# Designing a nanobody against a Nocardioides immunity protein

How does a binder grip a surface where acidic side chains lie among aromatic and small hydrophobic ones? Carboxylates that lose their water need polar partners, while the nonpolar patches beside them need close-fitting cover. This is the problem posed by a site of helices and loops on a contact-dependent growth inhibition system immunity protein from Nocardioides.

Target sequence, possibly a single domain of the protein: MEAELLRQLMAAYFHEDFQDVYGGVWETIDAFVADDPAESVLLPDEIAAVLAEFPTEEATAGYVISLGCCYQPQPNDGGYRGWLAEIARRVSSAVGGARPV

Starting nanobody: QVQLQESGGGLVQAGGSLRLSCAASGITLSTNPTAWYRQTPGKQRERIAIIFRSGKIKYVDSVKGRFTISRDDAKNTMYLQMNSLIPEDTAVYYCNLSIYTRYERLNFWGRGTQVTVSS

Modelled complex:
């Protein structure tokens, strides 16, 4: 299990009250990054590995739900796979494209 | 040291009212979600009202319209106004403050105050 940052994001941030605590889905991502920008640089690589390991929407959803995620991405928004890809894109932009060492 | 202290519990006849208070020290209530829970013997604690940092408030259905949560930021104190009390409201009432960290959810609890509603 090599997706520790994704586990933290899902279990500790996307809890049952996340919209009221952070304001919404993307505000939750912003809070995650703001709490430790340097560590968050590694999240896009974790997401890429998860998307490769779980190549279907059903497998990806099952994995993300098993991490404790209380948010359910809608199919019209690209489902879990689309959501994870957008997380990776936004985090990469927010940290300025810094590469992990 | 974070401390939460409830007061205002007691015995009241059905149909009556009580106001519970939760005074906080060592932490500012307005910067974190704060809530009232209640527990009857042999059951799990139930969150019945919560106020978020934004001021948004939620209630469980069984108390909606009868109970009102509020917060006085100047006194660092949270309140629960309980009206139209029924015997089913008999429980120990707890004040709660939650902090969400990257690794865990921290919960701080008061000692509880007994509310008993006689028929």
């Amino acid at each position: 299990m090599e997706a520790e940052l994704l586990r933290q994001l899902m279990a500790a941030y996307f809890h049952e009250d996340f919209q009221d605590v952070y304001g919404g889905v993307w505000e939750t991502i912003d809070a995650f990054v703001a709490d430790d920008p340097a560590e968050s640089v590694l999240l896009p690589d974790e997401i890429a590995a998860v998307l490769a390991e779980f190549p279907t929407e059903e497998a990806t959803a099952g994995y993300v739900i098993s991490l404790g995620c209380c948010y359910q991405p809608q199919p019209n928004d690209g489902g879990y796979r689309g959501w994870l890809a957008e997380i990776a894109r936004r985090v990469s932009s927010a940290v300025g494209g810094a590469r992990p060492v | 040291q974070v401390q939460l202290q409830e007061s205002g519990g007691g015995l009241v006849q059905a149909g009556g009212s009580l106001r519970l208070s939760c005074a906080a020290s060592g932490i500012t209530l307005s910067t974190n979600p704060t809530a009232w829970y209640r527990q009857t013997p042999g059951k799990q604690r139930e969150r019945i009202a919560i106020i978020f940092r934004s001021g948004k408030i939620k209630y469980v259905d069984s108390v909606k319209g009868r109970f009102t949560i509020s917060r006085d930021d100047a006194k660092n104190t949270m309140y629960l106004q309980m009206n139209s009390l029924i015997p089913e409201d008999t429980a120990v009432y707890y004040c709660n403050l939650s902090i969400y960290t990257r690794y865990e959810r921290l919960n701080f609890w008061g000692r509880g105050t007994q509310v008993t509603v006689s028929s």

Every structure and binding outcome here is a computed prediction, with no measurement behind it. Residues are numbered sequentially along each chain, not by an antibody scheme. Each design mutates the incumbent, the best nanobody so far, and is compared with it.

## CDR2 and the middle of CDR3

Design 1. Binder Lys56 forms a salt bridge with target Asp20, and binder Tyr103 rests against target Gln8. What follows from changing lysine 56 to serine and tyrosine 103 to proline?

Result: The modelled interface improves, and this becomes the incumbent. Ser56 hydrogen-bonds to Asp20 and Pro103 still meets Gln8, although binder Arg105 loses its salt bridge to target Glu16. Proline may stiffen CDR3, but neither mutation can be credited separately.

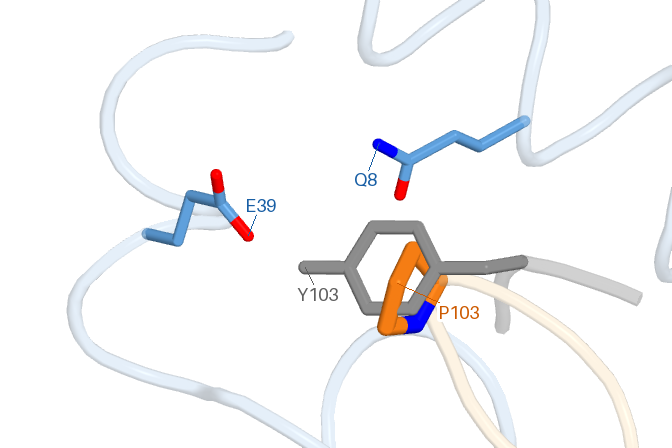
Tyrosine 103 to proline near target Gln8 and Glu39, with the old side chain gray, the new one orange and target residues blue. These views use one predicted model apiece and draw its polar contacts as dashes; the text counts only contacts that most of the models share.

Design 2. Binder Arg53, in CDR2, has no stable contact with the target. What does arginine 53 to serine do?

Result: The prediction is essentially unchanged, so the incumbent stays. Serine makes no stable contact either, suggesting that this charge contributes little.

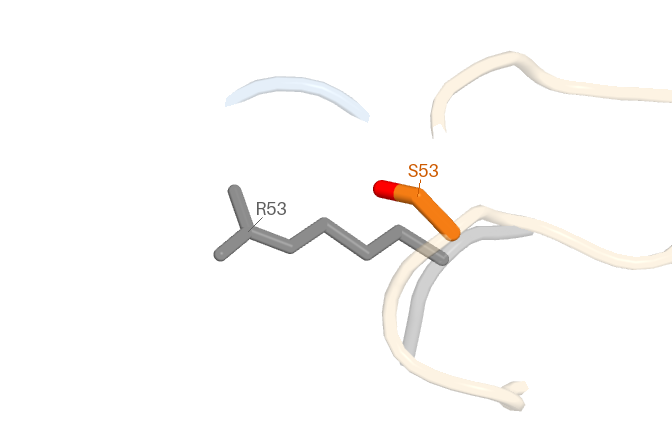
Arginine 53 to serine, with no target residue near enough to draw.

Design 3. Binder Phe52 lies against target Asp17, Asp20 and Val21, while binder Lys58 forms salt bridges with both aspartates. How does the pairing of phenylalanine 52 to leucine and lysine 58 to arginine fare?

Result: It is strongly disfavored by the calculation, which finds no reliable binding arrangement. Leucine may cover the patch less well than a flat ring, or the bulkier arginine may fit poorly despite keeping the charge.

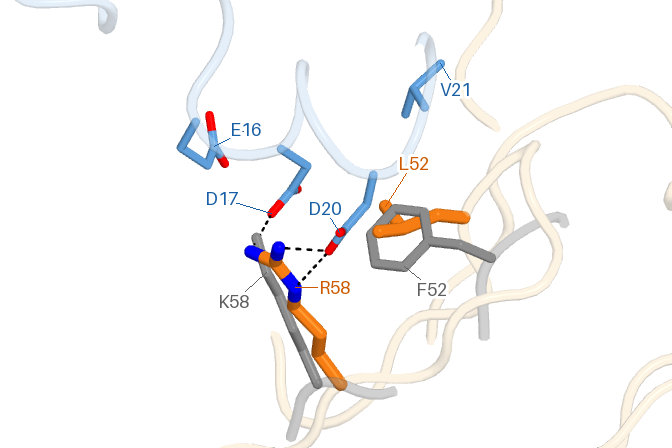
Phenylalanine 52 to leucine and lysine 58 to arginine, beside target Glu16, Asp17, Asp20 and Val21.

## Around target Tyr13 and Phe32

Design 4. Binder Arg102, in CDR3, lies along target Tyr13 and Phe32, makes backbone hydrogen bonds with them, hydrogen-bonds to Ser40 and pairs with Glu39. What is the effect of arginine 102 to proline?

Result: A large predicted loss, with no dependable model of the complex. Proline lacks arginine's reach, charge and hydrogen-bond donors, so it probably cannot serve these partners.

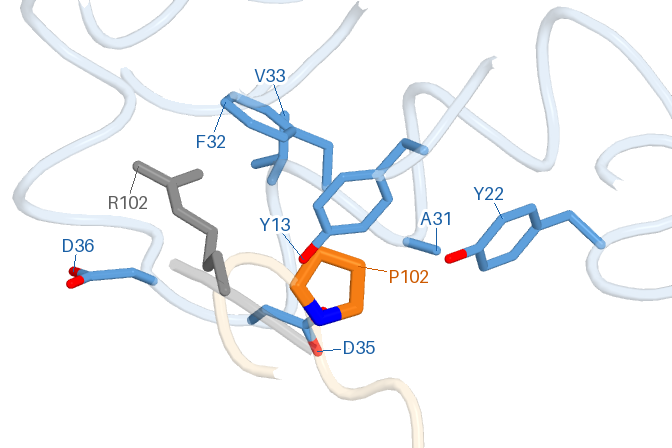
Arginine 102 to proline, overlaid on the incumbent's pose near target Tyr13, Phe32, Asp35 and Asp36.

Design 5. Binder Phe52 covers target Asp17, Asp20 and Val21, and binder Arg102 reaches past target Tyr13 and Phe32 to Glu39. What about phenylalanine 52 to methionine with arginine 102 to tyrosine?

Result: This design comes out far behind in the prediction, and its placement is uncertain. Methionine gives up a rigid ring and tyrosine gives up a salt bridge; either could be responsible.

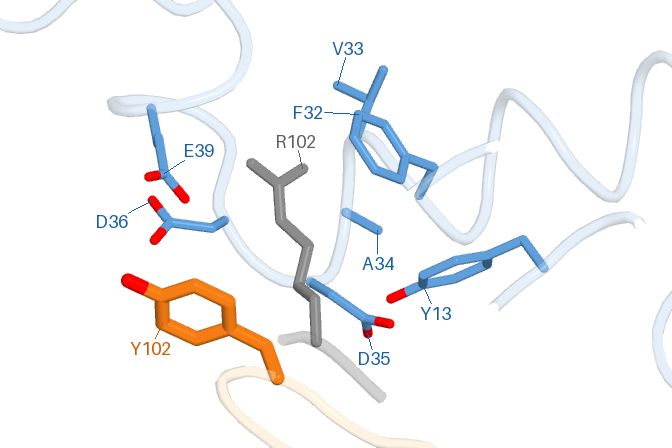
Arginine 102 to tyrosine, overlaid on the incumbent's pose near target Tyr13, Phe32 and Glu39.

Design 6. Binder Arg102 has both aromatic and polar partners, including target Phe32 and Glu39. How does arginine 102 to tryptophan perform alone?

Result: The modelled interface deteriorates sharply, leaving no credible docking. A large ring offers nonpolar surface, but apparently cannot replace a slender chain with a charged tip.

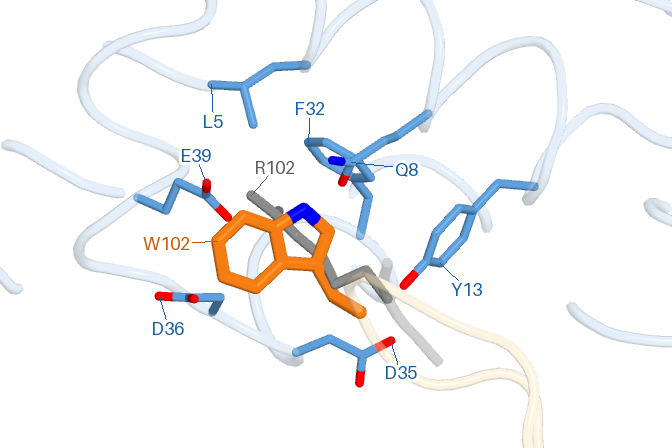
Arginine 102 to tryptophan, overlaid on the incumbent's pose near target Gln8, Tyr13, Phe32 and Glu39.

## The flanks of the loops

Design 7. Binder Pro33, in CDR1, only grazes target Val21, and binder Glu104, in CDR3, has no stable partner. What comes of proline 33 to alanine with glutamate 104 to aspartate?

Result: A predicted gain, and both mutations enter the incumbent. Ala33 makes no stable contact, while Asp104 forms a salt bridge with target Arg7. The shorter acid may position its charge better, though an effect of Ala33 cannot be excluded.

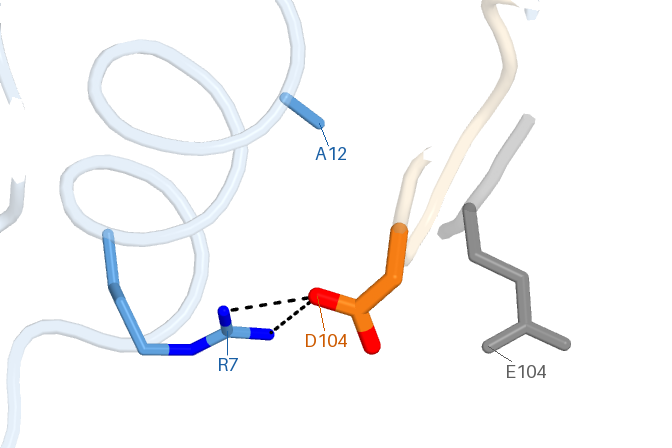
Glutamate 104 to aspartate, with target Arg7 and Ala12.

Design 8. Binder Ile50 brushes target Asp17, and binder Arg102 now also engages target Gln8, Asp35 and Asp36. What happens with isoleucine 50 to aspartate and arginine 102 to asparagine?

Result: The nanobody is expected to be a much weaker binder, and no trustworthy complex emerges. Asp50 could repel Asp17, while asparagine is short and neutral. Both make the binder less positive opposite an acidic surface.

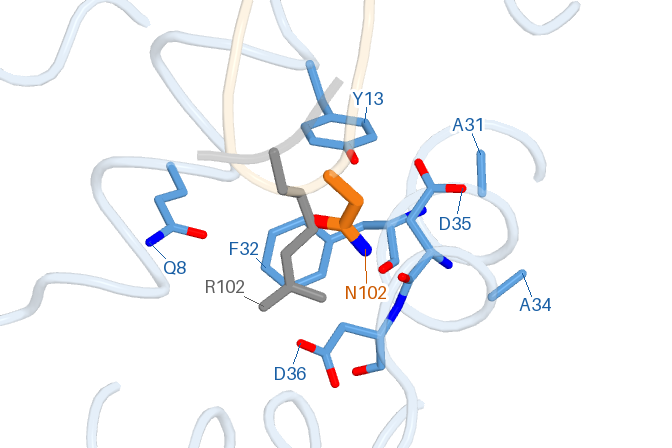
Arginine 102 to asparagine, overlaid on the incumbent's pose near target Gln8, Tyr13, Phe32 and Asp36.

Design 9. Binder Ser98, at the base of CDR3, has no lasting contact with the target. What does serine 98 to isoleucine bring?

Result: It is strongly favored by the calculation and becomes the incumbent. Ile98 has no lasting target contact either, but binder Arg105 now rests against target His15. The branched side chain may brace the loop from within, although the contacts alone do not explain so large a change.

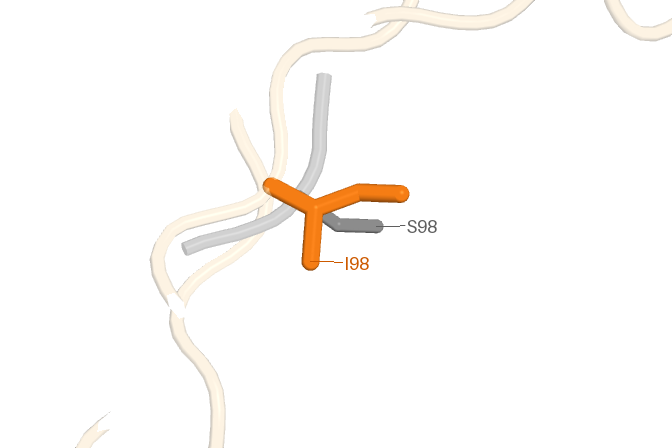
Serine 98 to isoleucine, with no target residue within drawing distance.

## CDR3 and the patch around target His15 and Val21

Design 10. Binder Arg102 holds its network around target Tyr13, Phe32 and Glu39, and binder Pro103 sits against target Gln8. How do arginine 102 to leucine and proline 103 to glutamine fare together?

Result: The predicted loss is large, with no settled binding mode. Leucine cannot make arginine's side-chain polar bonds, and glutamine may loosen the loop; their shares are unknown.

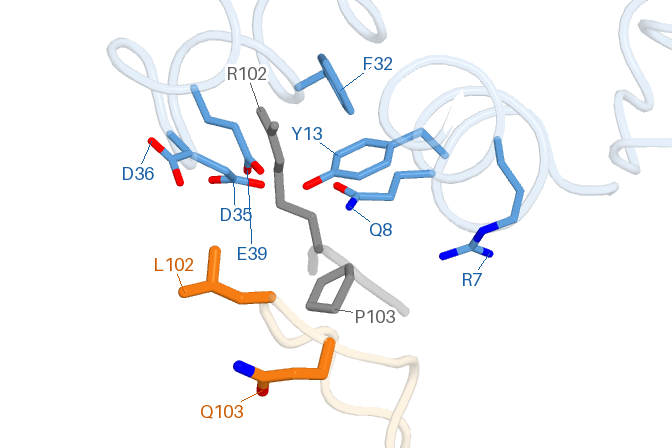
Arginine 102 to leucine and proline 103 to glutamine, overlaid on the incumbent's pose near target Gln8, Tyr13, Phe32 and Glu39.

Design 11. Binder Tyr100 lies against target His15 and Val21. Binder Arg105 contacts target Ala12 and His15 and hydrogen-bonds to the backbone of Ala11. What follows from tyrosine 100 to histidine with arginine 105 to tyrosine?

Result: The design falls far behind in the prediction and cannot be placed reliably. Histidine offers Val21 a smaller, more polar ring, and tyrosine may be unable to reproduce arginine's bond to Ala11. Either could matter.

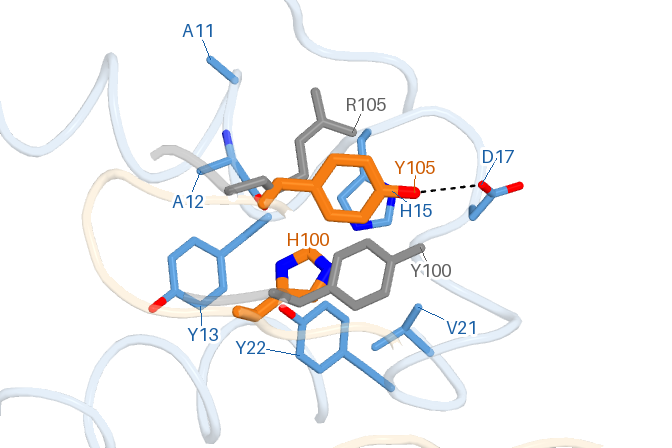
Tyrosine 100 to histidine and arginine 105 to tyrosine, beside target Ala11, Ala12, His15 and Val21.

Design 12. Binder Phe52 still covers target Asp17, Asp20 and Val21, while binder Thr101 lightly touches target Ala12, Tyr13 and Asp35. What about phenylalanine 52 to isoleucine with threonine 101 to asparagine?

Result: The calculation heavily disfavors the pair and yields no convincing complex. Losing the flat ring is again a plausible cause, but Asn101 could also disturb CDR3 next to Arg102.

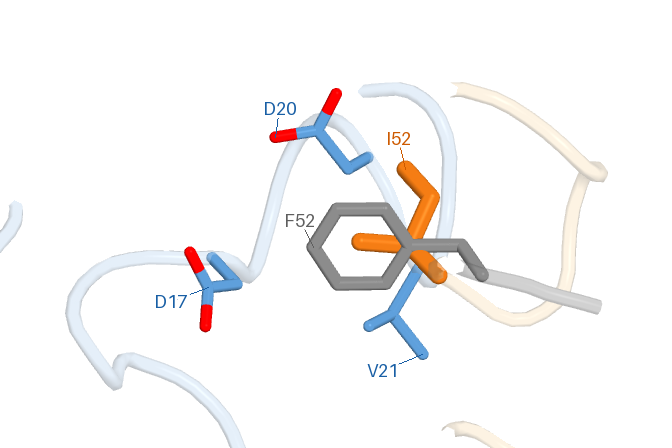
Phenylalanine 52 to isoleucine, overlaid on the incumbent's pose near target Asp17, Asp20 and Val21.

Design 13. Binder Pro103 meets target Gln8, and binder Arg105 spans target Ala11, Ala12 and His15. What is the effect of proline 103 to glycine with arginine 105 to lysine?

Result: The modelled interface deteriorates greatly. Gly103 only skims Ala12, and Lys105 hardly reaches His15. Binder Arg102 also loses its hydrogen bond to Gln8, and binder Asp104 its salt bridge to target Arg7. These wider losses suggest a shifted loop, whether from glycine's flexibility or from the missing arginine.

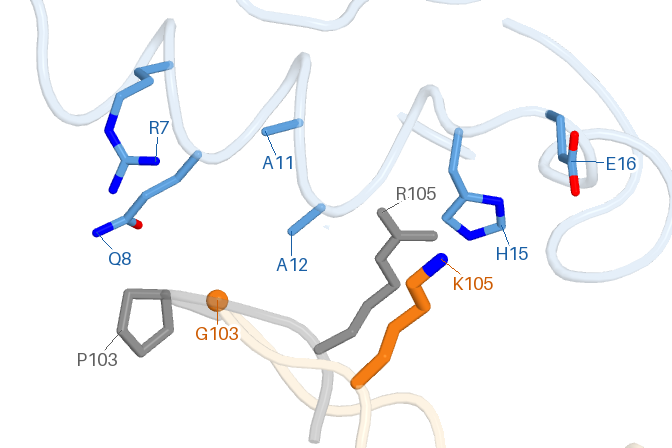
Proline 103 to glycine and arginine 105 to lysine, with target Arg7, Gln8, Ala11, Ala12 and His15.

Design 14. The ring of binder Tyr100 sits against target His15 and Val21. How does tyrosine 100 to arginine perform alone?

Result: A much weaker binder is expected, with no well-defined position on the target. Although the site is acidic overall, this spot seems to prefer a broad, largely nonpolar ring, which would also fit the histidine outcome.

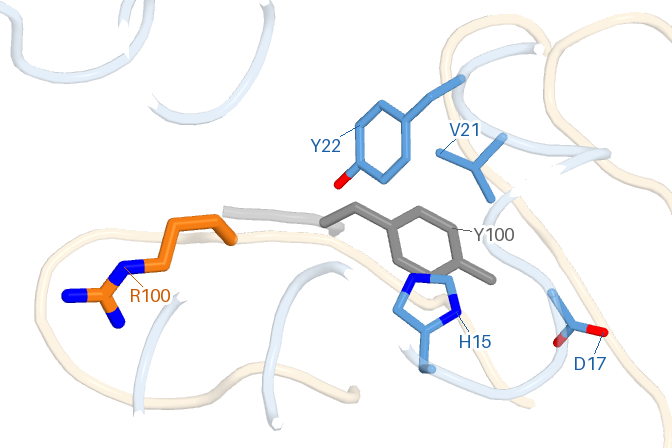
Tyrosine 100 to arginine, overlaid on the incumbent's pose near target His15, Asp17, Val21 and Tyr22.

Design 15. Binder Phe52 contacts target Asp17, Asp20 and Val21, and binder Arg105 contacts target Ala11, Ala12 and His15. What comes of phenylalanine 52 to leucine with arginine 105 to lysine?

Result: Another large predicted loss, without a dependable pose. Hydrophobicity and charge are conserved, so side-chain shape may be what counts. Both mutations have appeared in disfavored pairs, but neither is tested alone.

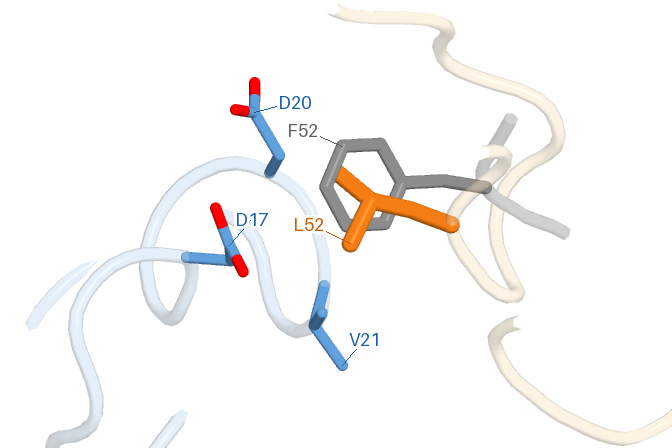
Phenylalanine 52 to leucine, beside target Asp17, Asp20 and Val21.

Design 16. Binder Arg102 pairs with target Glu39, lies along Tyr13, Phe32, Asp35 and Asp36, and has hydrogen bonds that include Gln8, Ser40 and the backbone of Phe32 and Asp36. What does arginine 102 to lysine do?

Result: It comes out far behind in the prediction. Lys102 keeps the Glu39 salt bridge and the contact with Tyr13 and Phe32, but the hydrogen bonds disappear. Charge alone is evidently insufficient: arginine's flat guanidinium group, donating in several directions, probably explains why no replacement matches it.

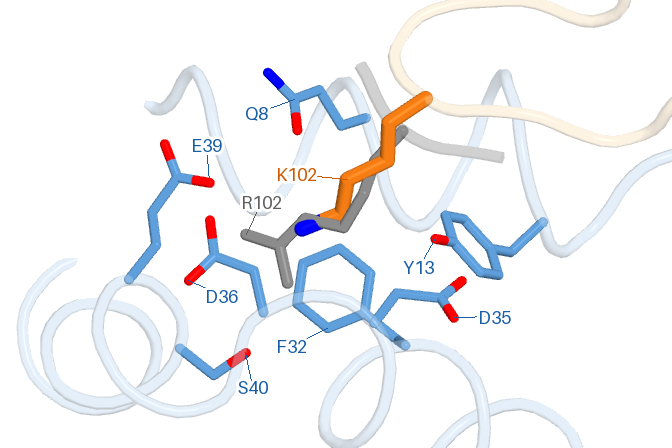
Arginine 102 to lysine, among target Gln8, Tyr13, Phe32, Asp36, Glu39 and Ser40.

## The whole interface

The best nanobody is design 9, carrying Ala33, Ser56, Ile98, Pro103 and Asp104. It comes out far ahead of the start in the prediction, with a confidently modelled interface.

Final nanobody: QVQLQESGGGLVQAGGSLRLSCAASGITLSTNATAWYRQTPGKQRERIAIIFRSGSIKYVDSVKGRFTISRDDAKNTMYLQMNSLIPEDTAVYYCNLIIYTRPDRLNFWGRGTQVTVSS

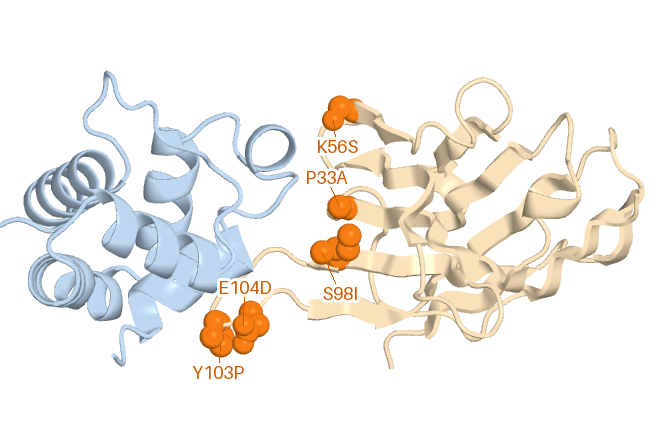
The final complex, with the target pale blue, the binder pale orange and side chains that differ from the start as orange spheres.

The predictions favor arginine at binder position 102, set against target Tyr13 and Phe32 and bonded to Glu39 and its neighbors. They favor tyrosine at 100 over target His15 and Val21 and, on evidence from paired mutations only, phenylalanine at 52 beside Val21 and arginine at 105 along Ala11, Ala12 and His15.

Around these, the favored model places binder Arg47, in the framework, and Lys58 opposite the acidic patch of target Glu16, Asp17 and Asp20. Binder Asp104 faces target Arg7, Pro103 meets target Gln8, and Ile98 helps without a steady target contact, perhaps by shaping CDR3.

The predictions argue against replacing Arg102, even with lysine, and against putting a charged chain at 100. Less conclusively, they disfavor nonaromatic residues at 52, glycine or glutamine at 103, and an added acid near target Asp17.